# A nanobody against ribosomal protein bS6

The target is the small ribosomal subunit protein bS6 from the Terrabacteria group.

Target sequence: MRQYELMCILNPDLEESRIDEIVNRFQEIVRNNGGEVQGVDKWGKKRLAYPIKRFHDGYYVVMNFTGNNELLKELDRIAKITEENLRHIIVRRD

Starting nanobody, numbered sequentially along the chain: QVQLQESGGGLVQAGGSLRLSCVASGRISSGNIMVWFRQAPGKERKFVAAIEREQLFYAESVKGRFTISRDNAKNTVHLQMNSLKPEDTAVYYCHSGIVGSDEDYWGKGTQVTVSS

Here is the predicted structure of the unmutated complex.
């Protein structure tokens, strides 16, 4: 198990309840695949460095977690098919 | 075996600029995530910026001041650091990896010191 950080940029126009649903789904993927969620920080709506799909703002969420390669592949796959997720990256912290 | 080597660090006055480079000694695929981290003395290593293909990510503390870029022809990733502050003082590390792979590489780091 290694330490990772997922940073997501979500559609800035989402209601808080929908943001929570998406974030909870990502957390469940971590837990269901043998990982541990170490923290979730909702940074909120921020101006983007570059427009994404014509959005000039994005809703930033950061999740710190532990996992293995199989977990990362599944989390990355689900994040890619989540329509409201404009961008994401998973980086190793340790 | 890929090796990463950072360069471009040094001492600079607050408000100044530095350009860091990370050169890979082997082939890095376009699917690799190239990441800059920094670590101040006695602190945890912190994310600074990343590039994956055409997607760019920045820590909030550096957004608007730092720019990450990649030159695939030279196997090089750059971090342009403008409007430097004393709190940017750290060892800056380059990292390369692919999601879901055991193949990942760390550089040895380059020191950046920003004086007031």

All structures and effects described here come from computation, not from experiment.

## 1. Gly100Glu

For the Gly100Glu candidate, we'd expect weaker binding than for the baseline, which is the best design so far and here the starting nanobody. Gly100, in the binder's CDR3, only grazes the target's helical residues Asn69, Leu72 and Lys73. Glutamate could in principle pair with the lysine, but no reliable binding geometry emerges, so the cause of the loss is unclear.

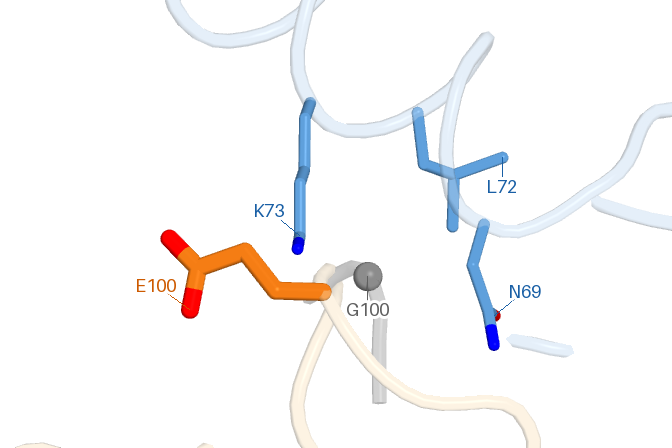
Gly100Glu laid onto the baseline pose near target Asn69, Leu72 and Lys73, with the old side chain gray, the new one orange and target residues blue. Dashes in these pictures mark polar contacts in a single prediction; a bond that most other predictions lack is treated as absent in the text.

## 2. Glu52His

With Glu52His in the binder, predicted affinity falls below the baseline's. Glu52, in CDR2, has only marginal contact with the target's strand residues His88 and Ile89. The mutation trades a negative charge for an aromatic ring and leaves the docking uncertain. So slight an original contact does little to explain this.

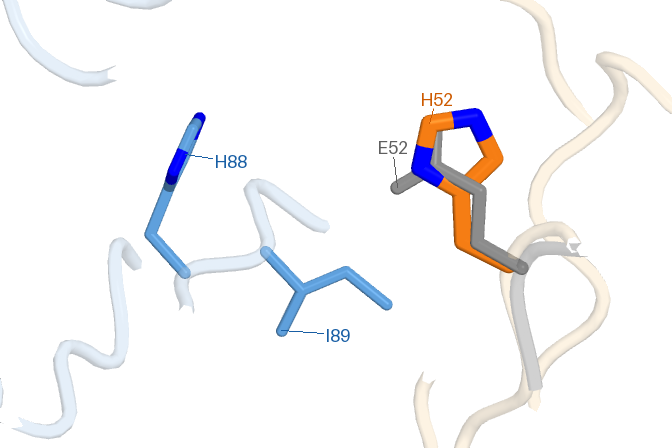
Glu52His beside target His88 and Ile89.

## 3. Val99Arg

Once Val99Arg is in the sequence, affinity is expected to be lower. Val99 of CDR3 rests against the target's Leu72 and Asp76. Arginine might seem a natural partner for the aspartate, yet the candidate has no dependable pose. A long, charged side chain may be hard to accommodate beside the nonpolar leucine.

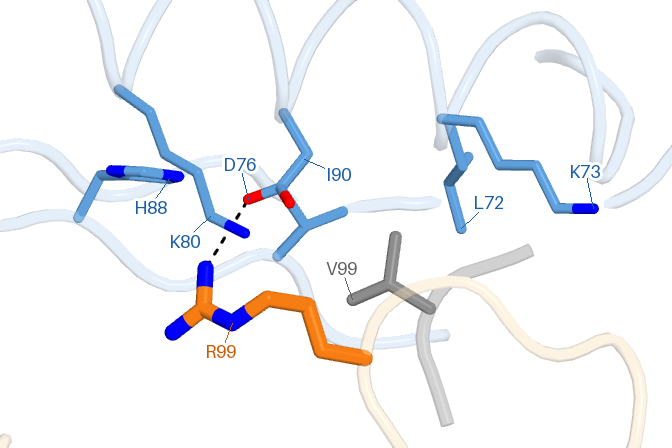
Val99Arg among target Leu72, Lys73, Asp76, Lys80, His88 and Ile90.

## 4. Ser101Glu and Asp102Thr

The predicted effect of Ser101Glu with Asp102Thr is to weaken binding. In the baseline's CDR3, Ser101 skims the target's Arg2 and Asn69, while Asp102 hydrogen-bonds to Asn69. Threonine lacks the carboxylate that can accept such a bond, but the new complex is too uncertain to assign the loss to either mutation.

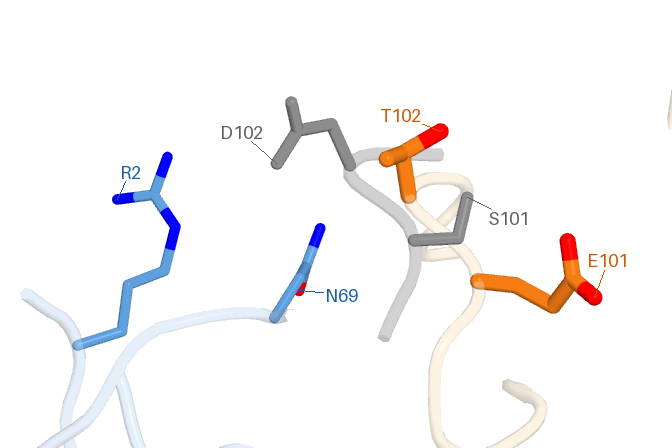
Ser101Glu and Asp102Thr near target Arg2 and Asn69.

## 5. Ile33Leu, Tyr58Met and Gly100Val

We'd expect the candidate carrying Ile33Leu, Tyr58Met and Gly100Val to bind less tightly than the baseline. Ile33 of CDR1 lies against the target's Ile89, Tyr58 of CDR2 meets its Ala49, and Gly100 sits loosely by the helix. All the replacements are hydrophobic, but they change shape, and the binder can no longer be placed with confidence. Their separate effects are unknown.

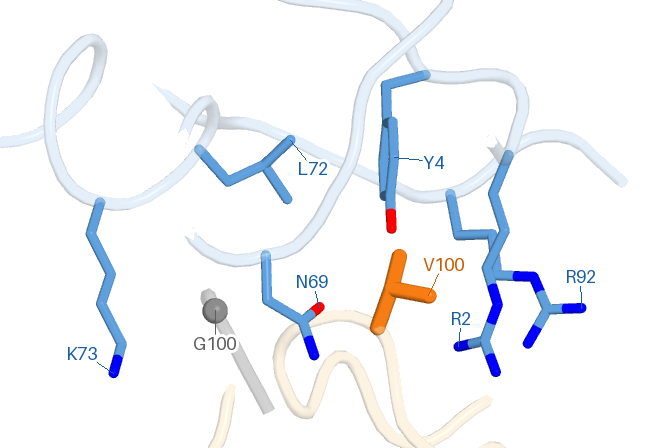
Gly100Val laid onto the baseline pose, with target residues including Asn69, Leu72 and Lys73.

## 6. Ile33Gly, Ser101Thr and Asp102Val

With Ile33Gly, Ser101Thr and Asp102Val, computed affinity roughly matches the baseline's. The binder docks differently, however. Position 33 gives up its packing against the target's Ile89, and the glycine backbone hydrogen-bonds to Arg87. Thr101 and Val102 leave the neighborhood of Asn69 to meet the target's Met7 and Trp43, respectively. These nonpolar contacts may offset those lost, but without a gain the starting nanobody remains the baseline.

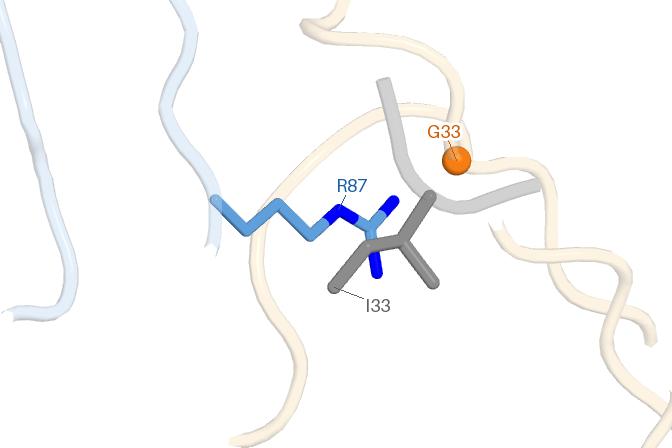
Ile33Gly near target Arg87, with the old binder laid onto the new pose.

## 7. Val35Met and Phe57Trp

Once Val35Met and Phe57Trp are introduced, predicted affinity drops. Val35 of CDR1 contacts the target's Val91, and Phe57 of CDR2 nestles among its Met7, Ile9, Arg87, His88 and Ile89. Both replacements are larger, and no trustworthy pose results. Either could be crowding a patch that the original side chain already fills.

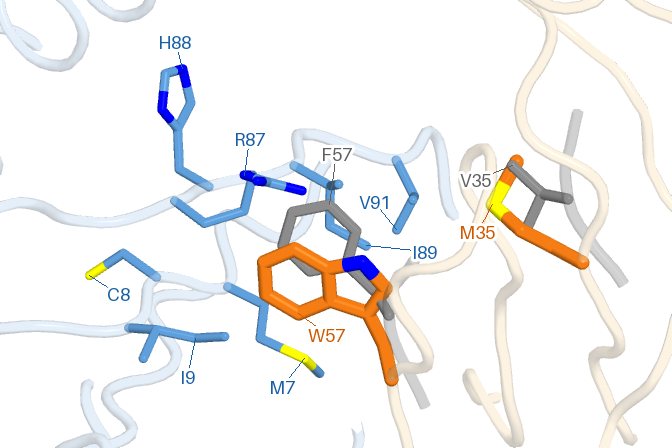
Phe57Trp and Val35Met, with target residues including Met7, Arg87, Ile89 and Val91.

## 8. Ala50Leu, Tyr58Arg and Gly100Ala

What Ala50Leu, Tyr58Arg and Gly100Ala do together is weaken the modelled binding. Ala50 of CDR2 just reaches the target's Ile89, Tyr58 leans on its Ala49, and Gly100 brushes the helix. Extra bulk at position 50 or positive charge at position 58 could be unwelcome, but the candidate's placement is too doubtful to tell.

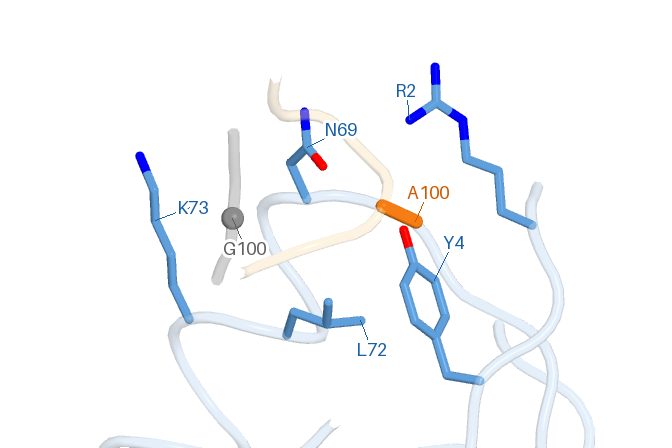
Gly100Ala laid onto the baseline pose near target Arg2, Tyr4, Asn69, Leu72 and Lys73.

## 9. Ile33Asn, Val35Leu and Gly100Met

For the combination of Ile33Asn, Val35Leu and Gly100Met, we'd expect binding to be weaker than the baseline's. The binder's Ile33 and Val35 make hydrophobic contacts with the target's Ile89 and Val91. Asparagine makes the first polar and leucine lengthens the second, while methionine adds bulk in CDR3. A poorer match to the strand is plausible, though no clear pose supports that reading.

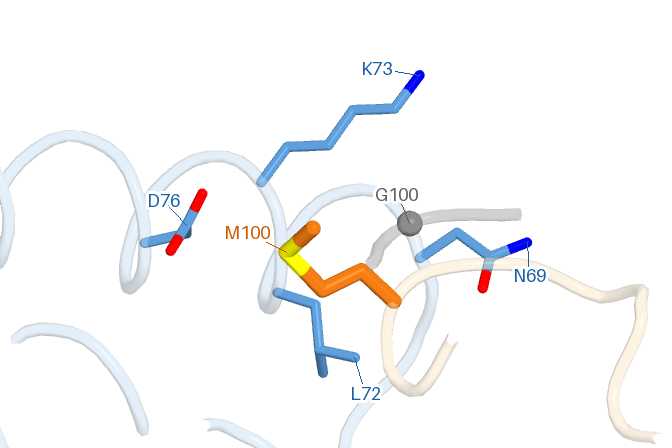
Gly100Met laid onto the baseline pose near target Asn69, Leu72, Lys73 and Asp76.

## 10. Val35Ala, Phe57Leu and Gly100Tyr

With Val35Ala, Phe57Leu and Gly100Tyr, predicted affinity decreases sharply. Alanine offers less surface to the target's Val91, leucine removes the flat ring lying by its Met7 and Ile89, and tyrosine puts a large group where glycine had little contact. The docking becomes unreliable. Lost packing on the strands may contribute, although the tyrosine could also be responsible.

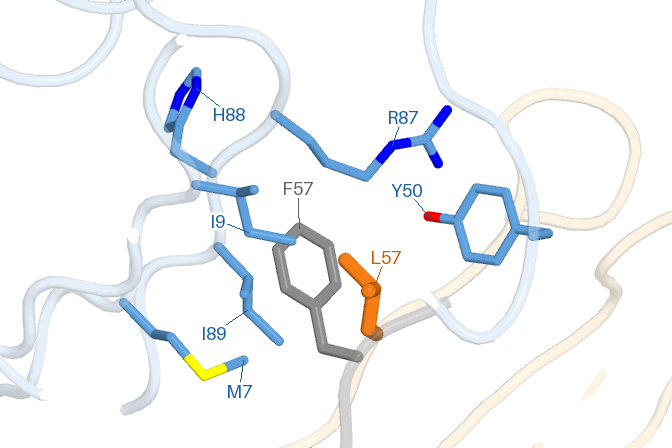
Phe57Leu among target Met7, Ile9, Tyr50, Arg87, His88 and Ile89.

## 11. Val35Tyr, Phe57Thr and Gly100Asn

Once Val35Tyr, Phe57Thr and Gly100Asn are in place, affinity is expected to be much lower. A bulky ring replaces the valine facing the target's Val91, a small polar group replaces the broadly engaged phenylalanine, and an amide appears in CDR3. Again the complex is poorly defined. Larger and smaller residues at positions 35 and 57 have now accompanied losses, suggesting a need for close fit, though neither position has been changed alone.

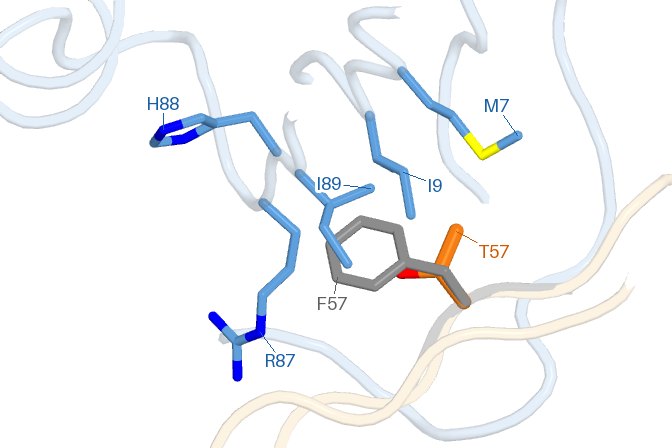
Phe57Thr laid onto the baseline pose among target Met7, Ile9, Arg87, His88 and Ile89.

## 12. Asp104Ser

The predicted effect of Asp104Ser is to strengthen binding. Asp104, in CDR3, forms salt bridges with the target's strand residues Arg2 and Arg92 and also lies against Arg92. Serine keeps only that packing, so the contacts alone do not explain the gain. One possibility is that stripping water from the carboxylate costs more than the salt bridges repay. This candidate becomes the baseline.

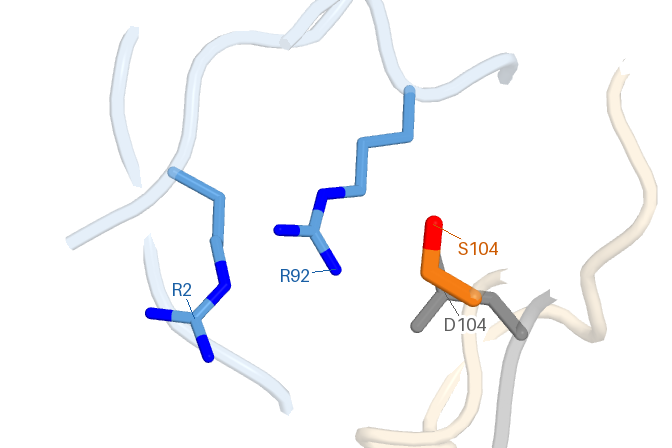
Asp104Ser beside target Arg2 and Arg92.

## 13. His95Gln, Val99His and Ser104Tyr

For the candidate adding His95Gln, Val99His and Ser104Tyr, we'd expect stronger binding than the baseline's. All lie in CDR3. His95 hardly reaches the target's Arg92, whereas Gln95 hydrogen-bonds to its backbone. His99 keeps valine's contact with the target's Asp76 and meets Ile90 instead of Leu72. Tyr104 continues to pack against Arg92, and an aromatic ring is generally a good partner for arginine.

The binder's framework residue Trp106 also gains a hydrogen bond to the backbone of the target's Asp94. Better attachment along the end of the target chain may explain the gain, but no single mutation can be credited. All three are carried forward.

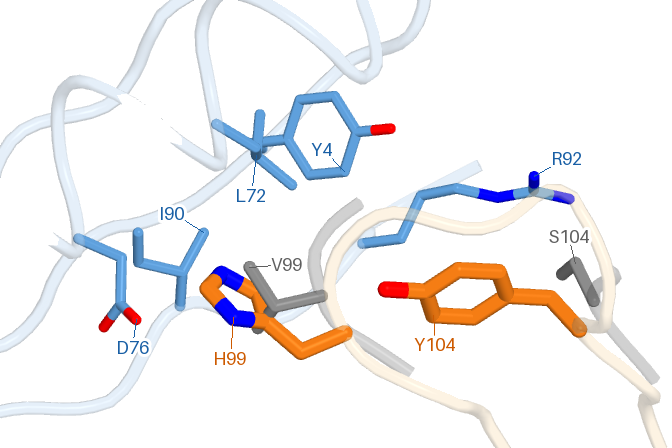
Val99His and Ser104Tyr with target Tyr4, Leu72, Asp76, Ile90 and Arg92.

## 14. Gly100Glu and Ser101Glu

With Gly100Glu and Ser101Glu, computed affinity rises far above the baseline's. Yet Glu100 only grazes the target's Lys73, and Glu101 has no lasting contact with the target. The gains appear elsewhere: the binder's Phe37 regains packing against the target's Val91, while His99 meets Leu72 and hydrogen-bonds through its own backbone to Asn69.

The glutamates may help seat the loop or complement nearby positive charge. Each appeared in an earlier losing candidate, in the first and fourth trials, so their effect seems to depend on the rest of CDR3. Both join the baseline.

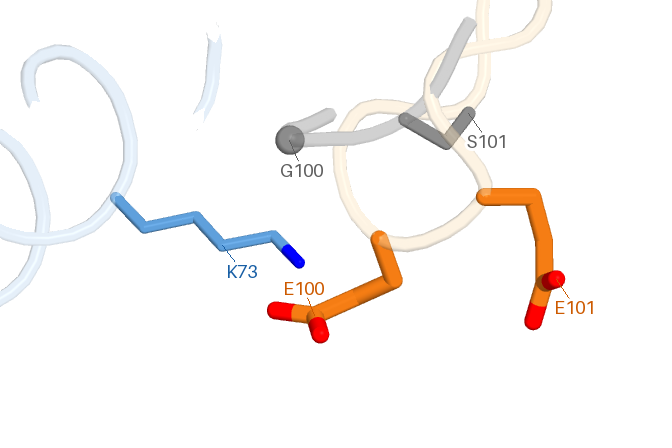
Gly100Glu and Ser101Glu near target Lys73, with the old binder laid onto the new pose.

## 15. Ala59Leu and Glu100Asp

Once Ala59Leu and Glu100Asp are in the sequence, predicted affinity is far lower. Position 59, in CDR2, makes only glancing contact with the target's Trp43 before and after, as does position 100 with Lys73. These contacts do not account for the loss. Leucine's bulk or aspartate's shorter reach might disturb the binder's own loops. Neither mutation is kept.

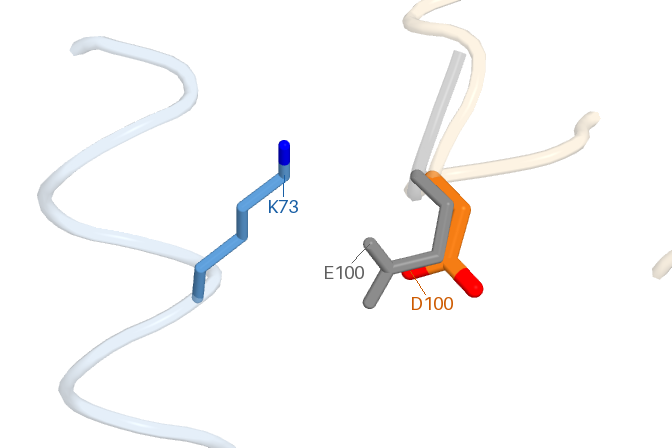
Glu100Asp beside target Lys73.

## 16. His99Val and Tyr104Asp

What His99Val and Tyr104Asp do to predicted binding is weaken it greatly. Both restore starting residues. In the baseline, His99 contacts the target's Asn69 and Leu72 and hydrogen-bonds to the backbone of Ile90, a bond that valine's side chain cannot make. Aspartate removes the ring lying against Arg92. The candidate has no convincing pose, which suggests that at least one of the replaced residues supports the remodelled loop. The baseline stands.

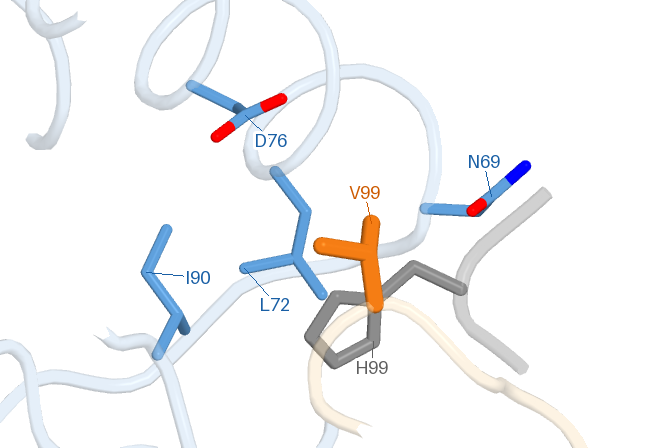
His99Val among target Asn69, Leu72, Asp76 and Ile90.

## What the predictions favor

The best design is candidate 14, which differs from the start by His95Gln, Val99His, Gly100Glu, Ser101Glu and Asp104Tyr. Its interface is modelled with confidence, and it is predicted to bind far more strongly than the starting nanobody.

Final sequence: QVQLQESGGGLVQAGGSLRLSCVASGRISSGNIMVWFRQAPGKERKFVAAIEREQLFYAESVKGRFTISRDNAKNTVHLQMNSLKPEDTAVYYCQSGIHEEDEYYWGKGTQVTVSS

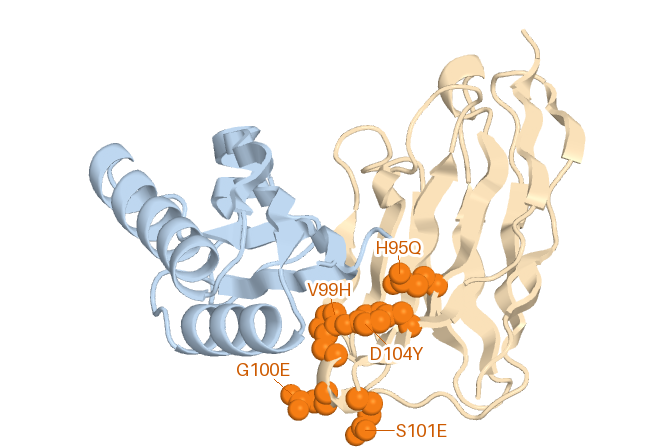
The whole final complex, with the target pale blue, the binder pale orange and side chains that differ from the start as orange spheres.

The predictions favor a well-fitted hydrophobic surface over the target's strands. The binder's Ile33, Val35, Phe37, Phe47 and Phe57 together cover the target's Met7, Ile89 and Val91. Charged framework residues add to this: Glu44 pairs with the target's Arg93, Glu60 pairs with Lys46, and Lys63 hydrogen-bonds to Tyr60 and the Arg47 backbone.

In CDR3, the favored side chains are hydrogen-bond partners for the target's backbone, with Gln95 reaching Arg92 and His99 reaching Ile90, joined by the framework's Trp106 at Asp94. Position 104 does better with an uncharged residue against Arg92, while Asp102 supplies a salt bridge to the target's Arg2. Glutamates at 100 and 101 are favored as a pair in this remodelled loop, despite making little direct contact.

The predictions argue against aspartate at 104, arginine at 99, histidine at 52 and the combination of Leu59 with Asp100. Resizing Val35 or Phe57 also looks risky, although that evidence comes only from combined mutations.